A surface that mixes greasy side chains with charges of both signs asks a lot of a binder, which has to cover the nonpolar parts without stranding a charge away from water. This mostly helical site on a GGDEF domain-containing protein from Aeromonas posed that problem, with leucines and an isoleucine lying among lysine, arginine and aspartate.

The target sequence: MTGLVKHGSIKYAALIEFDRMRRSGEHFFIAMIDLNHFKSVNDSYGHAIGDVVIGTIATLLRKRLRRSDKAGRYGGEEFMVVLPKCSAMDAKLLIESILGSFRDIHFSAGQQSFSCTFSTGIACSSTGYADADMMMNASDQRLYKAKRSGRNRVCVNIEGE

The starting design, an 80-residue minibinder that met the site with two helices: SDDEENERNIRLIRFTARGFRKSQRDAIKLLRRLREALKGASGGKVDKEEVKDLIEDLAFNVEYMRADVSVMLRLLRKIQ

Modelled complex:
């Protein structure tokens, strides 16, 4: 049990926040997070250990996010975070702080110890997406860029960067 | 600039400390639950799976706090 919102609920939270942004003009962020090499964790240590890894990232999200923030499991190894009312710098730094703690966690599998990282793509509503689905796709494209750039990082599409 | 980098690292420390504080509160709750589970065992009956789960959850929170301290110390070294 991750203690995060359910799959459908996190997509719905993104839709609600997009509609709120349209009415208020106050921009928000979507972060798409993907665990690196998660198949290898399951293959090497079994699904029970993989579930511990999933539970750990969910716990770190819950411990770091504000009450107004929402996070949910988006896929088997993917999480989505909706960050209302923050700056681009704060959104990036918040996720980077979670990554920093996550990659320092020692997971135990019998007598073995291992660590994990994740990659993240962040999209800002100020870019001017037609709808929440396009904004979610943009966060996924930035996630793909983070993976291609070496993984274990947060990629934000800030013009000129 | 050194001031901008310092501000960034200070903010990262603050985010990390928030996570640490939550893990501290969770550990305190787990210790209370452990005490209650063991108190219920005074009649010679103990739910060993419940006690094991509580101790394992406590171990996770200790690891979370350890990682957070390690990160905060690393960030502090970057501040000029």
């Amino acid at each position: 049990m991750t203690g995060l919102v359910k799959h459908g609920s996190i997509k719905y939270a993104a839709l609600i926040e997009f509609d709120r942004m349209r009415r208020s003009g106050e921009h928000f962020f979507i972060a798409m997070i993907d665990l690196n090499h998660f198949k290898s964790v399951n293959d090497s240590y079994g699904h029970a250990i993989g579930d511990v890894v999933i539970g750990t990232i969910a716990t770190l999200l819950r411990k770091r996010l504000r009450r107004s923030d929402k996070a949910g499991r988006y896929g088997g190894e993917e999480f989505m975070v909706v960050l209302p009312k923050c700056s681009a710098m704060d959104a990036k730094l918040l996720i980077e702080s979670i990554l920093g703690s996550f990659r320092d966690i020692h997971f135990s599998a019998g007598q073995q110890s291992f660590s994990c990282t994740f990659s993240t793509g962040i999209a800002c509503s100020s870019t001017g997406y037609a709808d929440a689905d396009m904004m979610m796709n943009a966060s996924d494209q930035r996630l793909y860029k983070a993976k291609r750039s070496g993984r274990n990082r947060v990629c934000v599409n800030i013009e000129g960067e | 600039s050194d001031d901008e980098e310092n501000e960034r690292n200070i903010r990262l420390i603050r985010f990390t400390a928030r996570g640490f504080r939550k893990s501290q509160r969770d550990a305190i709750k787990l210790l209370r639950r452990l005490r209650e589970a063991l108190k219920g065992a005074s009649g010679g009956k103990v739910d060993k799976e419940e006690v094991k789960d509580l101790i394992e959850d406590l171990a996770f929170n200790v690891e979370y706090m350890r990682a957070d301290v390690s990160v905060m110390l690393r960030l502090l070294r970057k501040i000029q």

All structures and changes in binding described here were computed, and none was measured. A script chose the replacements, making each on the best design so far.

The first variant was A67R, on the binder's second helix, where alanine sat against the target's Asp104 and Ile105. It underperformed badly in silico, and no reliable bound structure emerged. Arginine might have paired with the aspartate, but the spot was probably too tight for it.

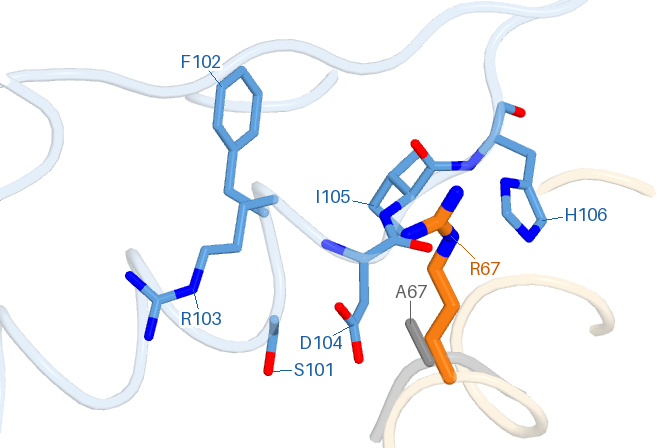
A67R overlaid on the earlier design's pose near target Asp104 and Ile105, with the old side chain gray, the new one orange and target residues blue. In every panel, a dashed line is a polar contact in that particular model; the discussion ignores those that don't recur across predictions.

F60T, on the same helix, replaced a phenylalanine that rested on the target's Val52. Predicted affinity was far lower, and the model could not place the binder with confidence. A short, polar threonine presumably could not supply the ring's nonpolar cover.

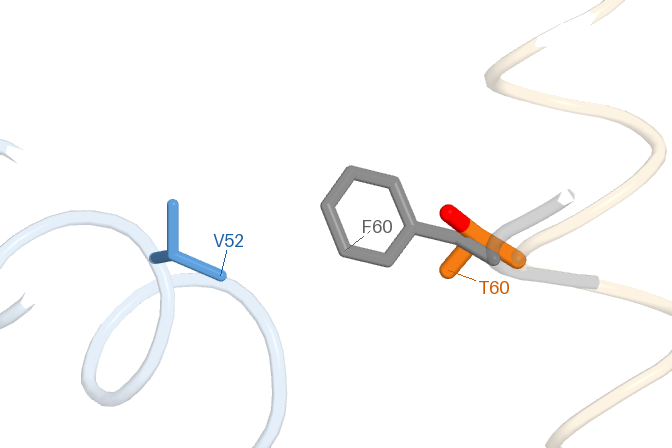
F60T beside target Val52.

On the first helix, S23D replaced a serine that touched and hydrogen-bonded to the target's Lys63. The change was predicted to destabilize the complex. The aspartate formed salt bridges with target Lys63 and Arg64, and binder Thr16 and Val71 gained contacts, but Arg18 and Asn61 lost their hydrogen bonds to the target. The new charge pairs may not have repaid those losses and the cost of stripping water from a carboxylate.

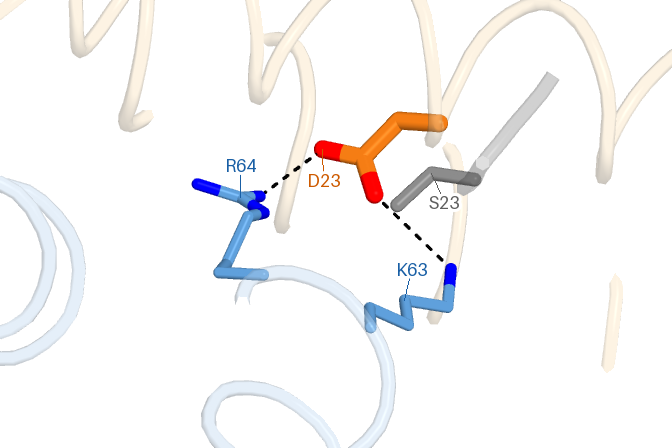
S23D with target Lys63 and Arg64.

Near the start of that helix, the binder's Arg8 lay against target Leu93. With R8M, predicted affinity fell steeply, and the binding arrangement became uncertain. Methionine would seem a natural neighbor for leucine, so that contact does not explain the result.

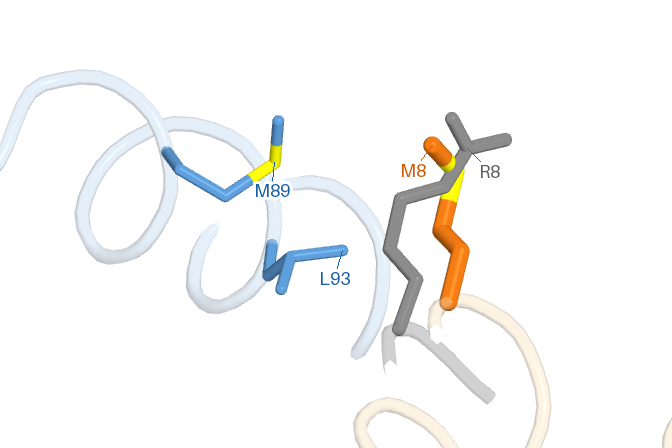
R8M near target Met89 and Leu93.

G19A added a methyl group where the first helix only grazed the target's Lys63 and Arg64. This variant heavily underperformed in silico and yielded no trustworthy complex. Alanine usually suits a helix better than glycine, which suggests that the trouble was a lack of room between the partners.

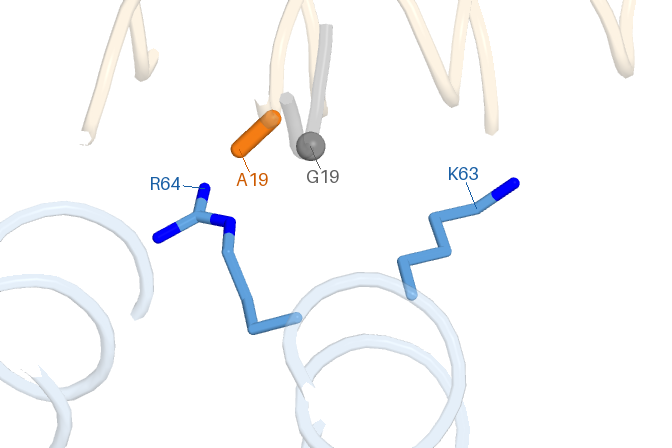
G19A alongside target Lys63 and Arg64.

E63M replaced a second-helix glutamate that touched the target's Ile105 and hydrogen-bonded to the backbone of His106. It was predicted to destabilize the complex severely, leaving the binder's position in doubt. Methionine has similar reach but is a poor hydrogen-bond acceptor, so a tie to this target loop was probably lost.

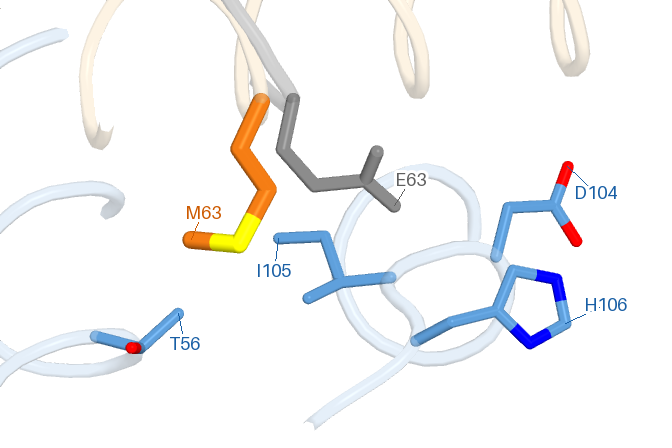
E63M with target Asp104, Ile105 and His106.

The binder's Phe15, on the first helix, lay across target Leu93, Leu94 and Ser97. F15L raised the predicted affinity and became the best design so far. Leucine kept Leu93 and Ser97 but let go of Leu94, while binder Arg18 and Ser23 lost their hydrogen bonds to the target. A shorter roster of contacts does not explain a gain, though leucine may have fitted the patch more easily than a rigid ring.

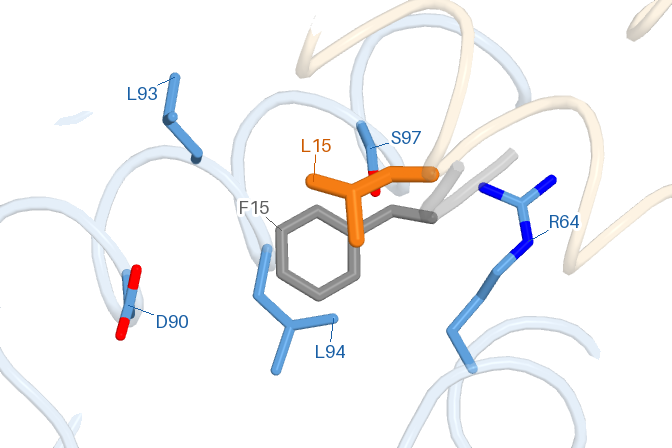
F15L among target Leu93, Leu94 and Ser97.

L15V then shortened that new leucine, which touched the target's Leu93 and Ser97. Predicted affinity was much lower, and leucine stayed. Valine reached only Ser97, suggesting that the position needed enough length to meet Leu93. Its branching close to the backbone is also less favorable in a helix.

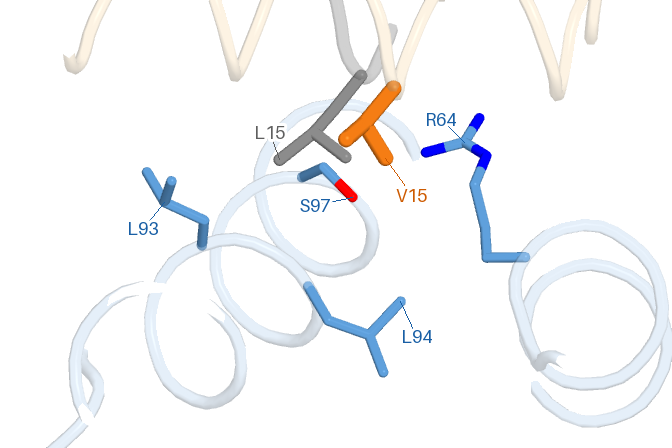
L15V near target Leu93, Leu94 and Ser97.

Back on the second helix, V71H replaced a valine that leaned on the target's Asp104. The variant outperformed the best design so far in silico, and His71 was carried forward with Leu15. The histidine nestled against target Ser97, Gly100 and Ser101, hydrogen-bonding to Ser101's side chain and backbone, while its own backbone bonded to Asp104. Binder Ser70 and Arg74 gained contacts too, although Glu63 drew away from Ile105. A polar ring likely suited this stretch of small residues because it could both fill space and make hydrogen bonds.

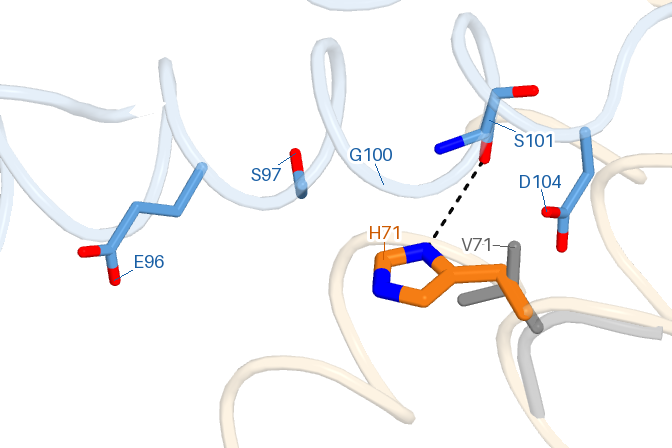
V71H with target Ser97, Gly100, Ser101 and Asp104.

K22Q removed the charge from a first-helix lysine lying against the target's Lys63. Predicted affinity was essentially unchanged, so the lysine was retained. Glutamine made the same contact, which suggests that the neighboring positive charges had cost little.

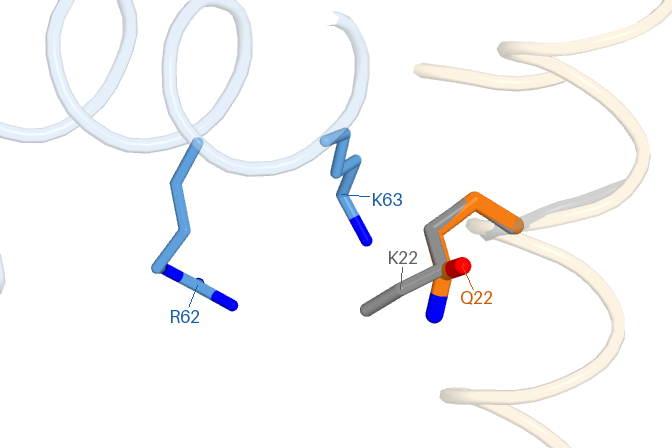
K22Q beside target Arg62 and Lys63.

E63Y returned to the binder's Glu63, now linked to the target only through the backbone of His106. The variant underperformed by a wide margin in silico. Tyrosine found no lasting contact, and binder Arg66 lost its hydrogen bond to the backbone of target Asp104. As with methionine, the likely problem was giving up a carboxylate that secured this end of the interface.

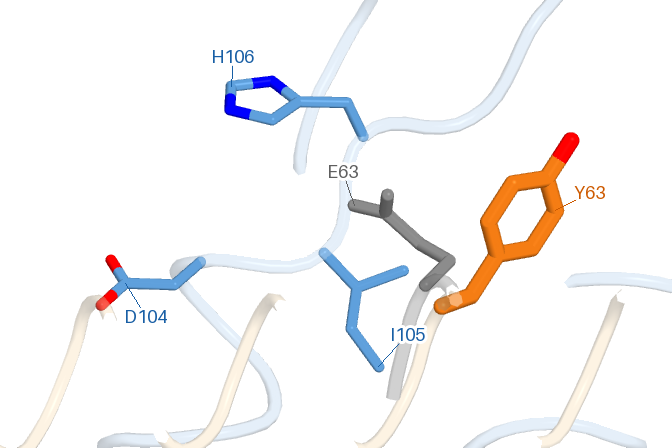
E63Y near target Asp104, Ile105 and His106.

Next door, the binder's Tyr64 spread over target Thr59, Leu60, Lys63 and Ile105. Y64V left predicted affinity about level and was not adopted. Valine touched only Leu60, while binder Phe60 shifted from Val52 to Thr56 and Thr59, perhaps making up for some of the lost cover.

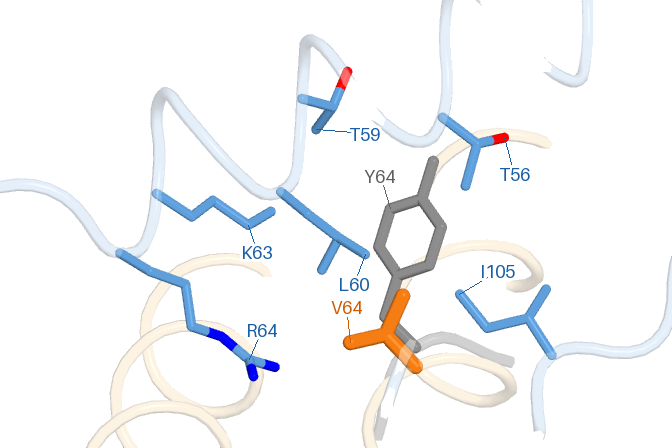
Y64V with target Thr59, Leu60, Lys63 and Ile105.

Y64F removed just the hydroxyl from the same broadly contacting tyrosine. It performed about as well in silico, and tyrosine remained. Phenylalanine kept the ring's partners and added target Thr56. Elsewhere, binder Gly19 and Ser23 gained hydrogen bonds to Arg64, Arg66 met His106, and Lys22 and Phe60 lost contacts. The hydroxyl appeared to be dispensable.

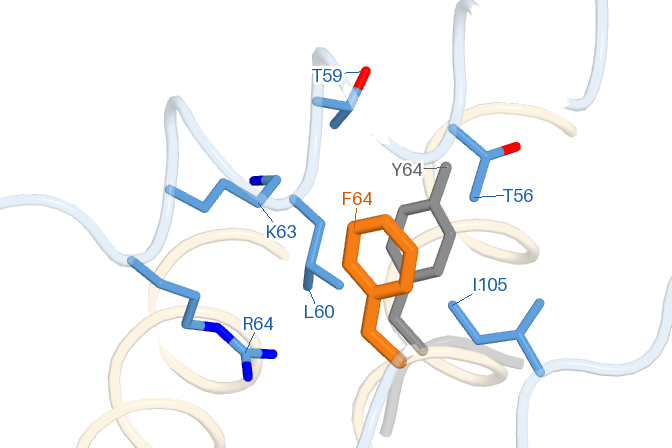
Y64F among target Thr56, Thr59, Leu60, Lys63 and Ile105.

D68R reversed the charge of a second-helix aspartate that formed a salt bridge with the target's Arg64 and a hydrogen bond with Ser101. It was predicted to be strongly destabilizing, and the model found no convincing way to dock the binder. Putting a bulky positive group beside Arg64 probably traded attraction for repulsion.

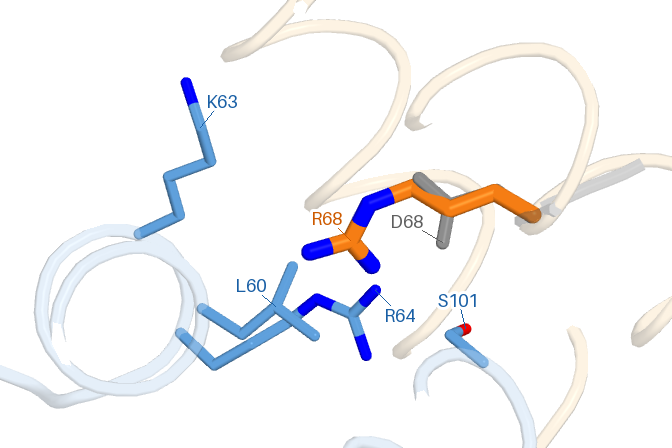
D68R overlaid on the earlier design's pose, with target Lys63, Arg64 and Ser101.

Y64A stripped away the whole ring that covered the target's Thr59, Leu60, Lys63 and Ile105. Predicted affinity held roughly steady, and the design kept its tyrosine. Alanine merely brushed target Arg64. Binder Gly19 and Ser23 again bonded to that arginine and Phe60 moved to Thr56, while Lys22 and Asn61 lost their links to Lys63. The interface seemed able to resettle without the ring, so even an extensive contact may add little overall.

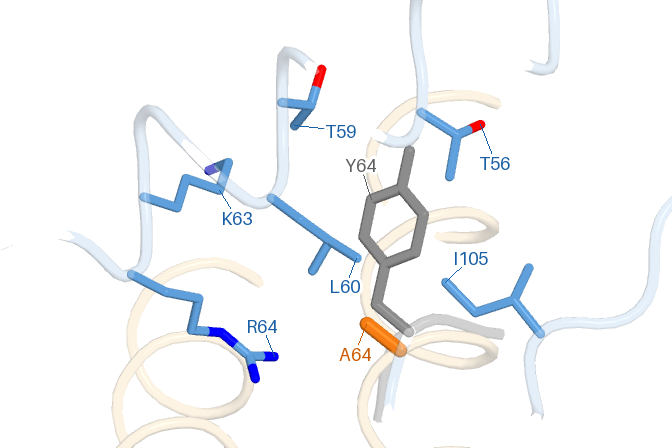
Y64A with target Thr59, Leu60, Lys63, Arg64 and Ile105.

L15M put a longer, more flexible chain in place of the leucine touching the target's Leu93 and Ser97. It was predicted to leave the complex about equally stable, so leucine was kept. Methionine touched Leu93 and Leu94, and binder Arg66 gained contact with His106. Reaching Leu93, which valine had not done, seemed to matter more than keeping Ser97.

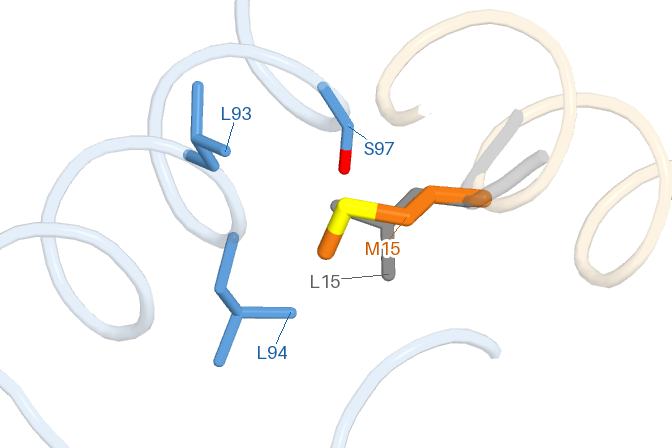
L15M beside target Leu93, Leu94 and Ser97.

D68G deleted the side chain that engaged the target's Arg64 and Ser101. Predicted affinity dropped sharply. Glycine scarcely reached Ser101, the salt bridge was gone, and binder His71 also lost its hydrogen bonds to Ser101. Glycine can loosen a helix, but together with D68R this result suggested that the aspartate itself was an anchor that also helped position the histidine.

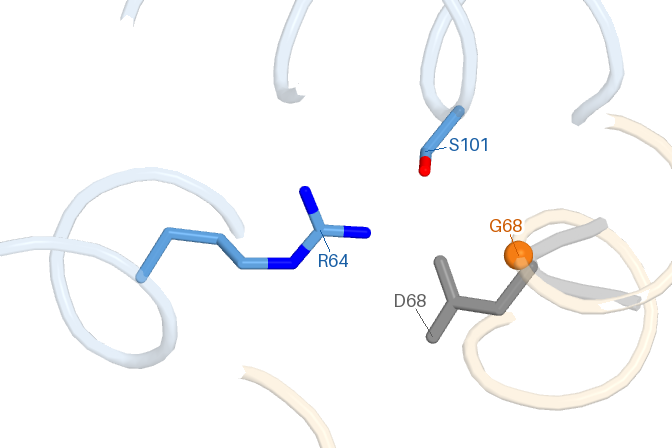
D68G with target Arg64 and Ser101.

The best design overall was F15L+V71H, which far outperformed the starting design in silico and had a confidently predicted interface.

Its sequence: SDDEENERNIRLIRLTARGFRKSQRDAIKLLRRLREALKGASGGKVDKEEVKDLIEDLAFNVEYMRADVSHMLRLLRKIQ

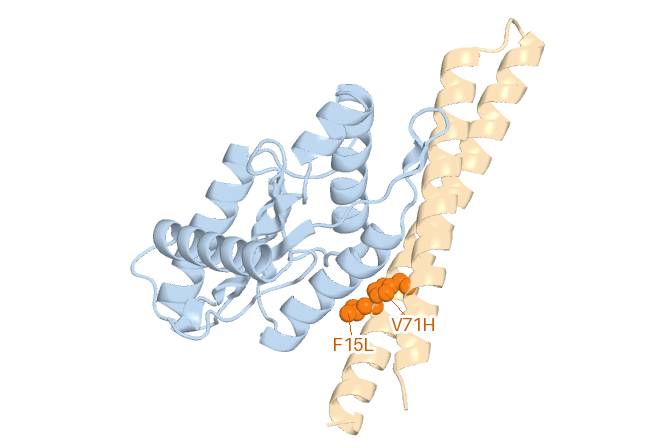
The final complex, with the target pale blue, the binder pale orange and the side chains that differ from the start shown as orange spheres.

For this target, the predictions favor a polar network on the binder's second helix: Asp68 facing target Arg64 and Ser101, His71 filling the space around Gly100 and Ser101, and Glu63 holding the backbone of His106. They also favor nonpolar contacts on either side, with leucine or methionine at binder position 15 reaching target Leu93, and phenylalanine over threonine at position 60. Binder Arg8 appears worth keeping, although the reason is unclear. Binder position 64 is permissive, accepting anything tried from alanine to tyrosine, and position 22 takes lysine or glutamine.

The predictions argue against enlarging the binder's Gly19, putting arginine at position 67, shortening position 15 to valine, or giving up the carboxylates at 63 and 68. Nor do they reward every added charge pair, since aspartate at binder position 23 formed salt bridges and still lowered the predicted affinity.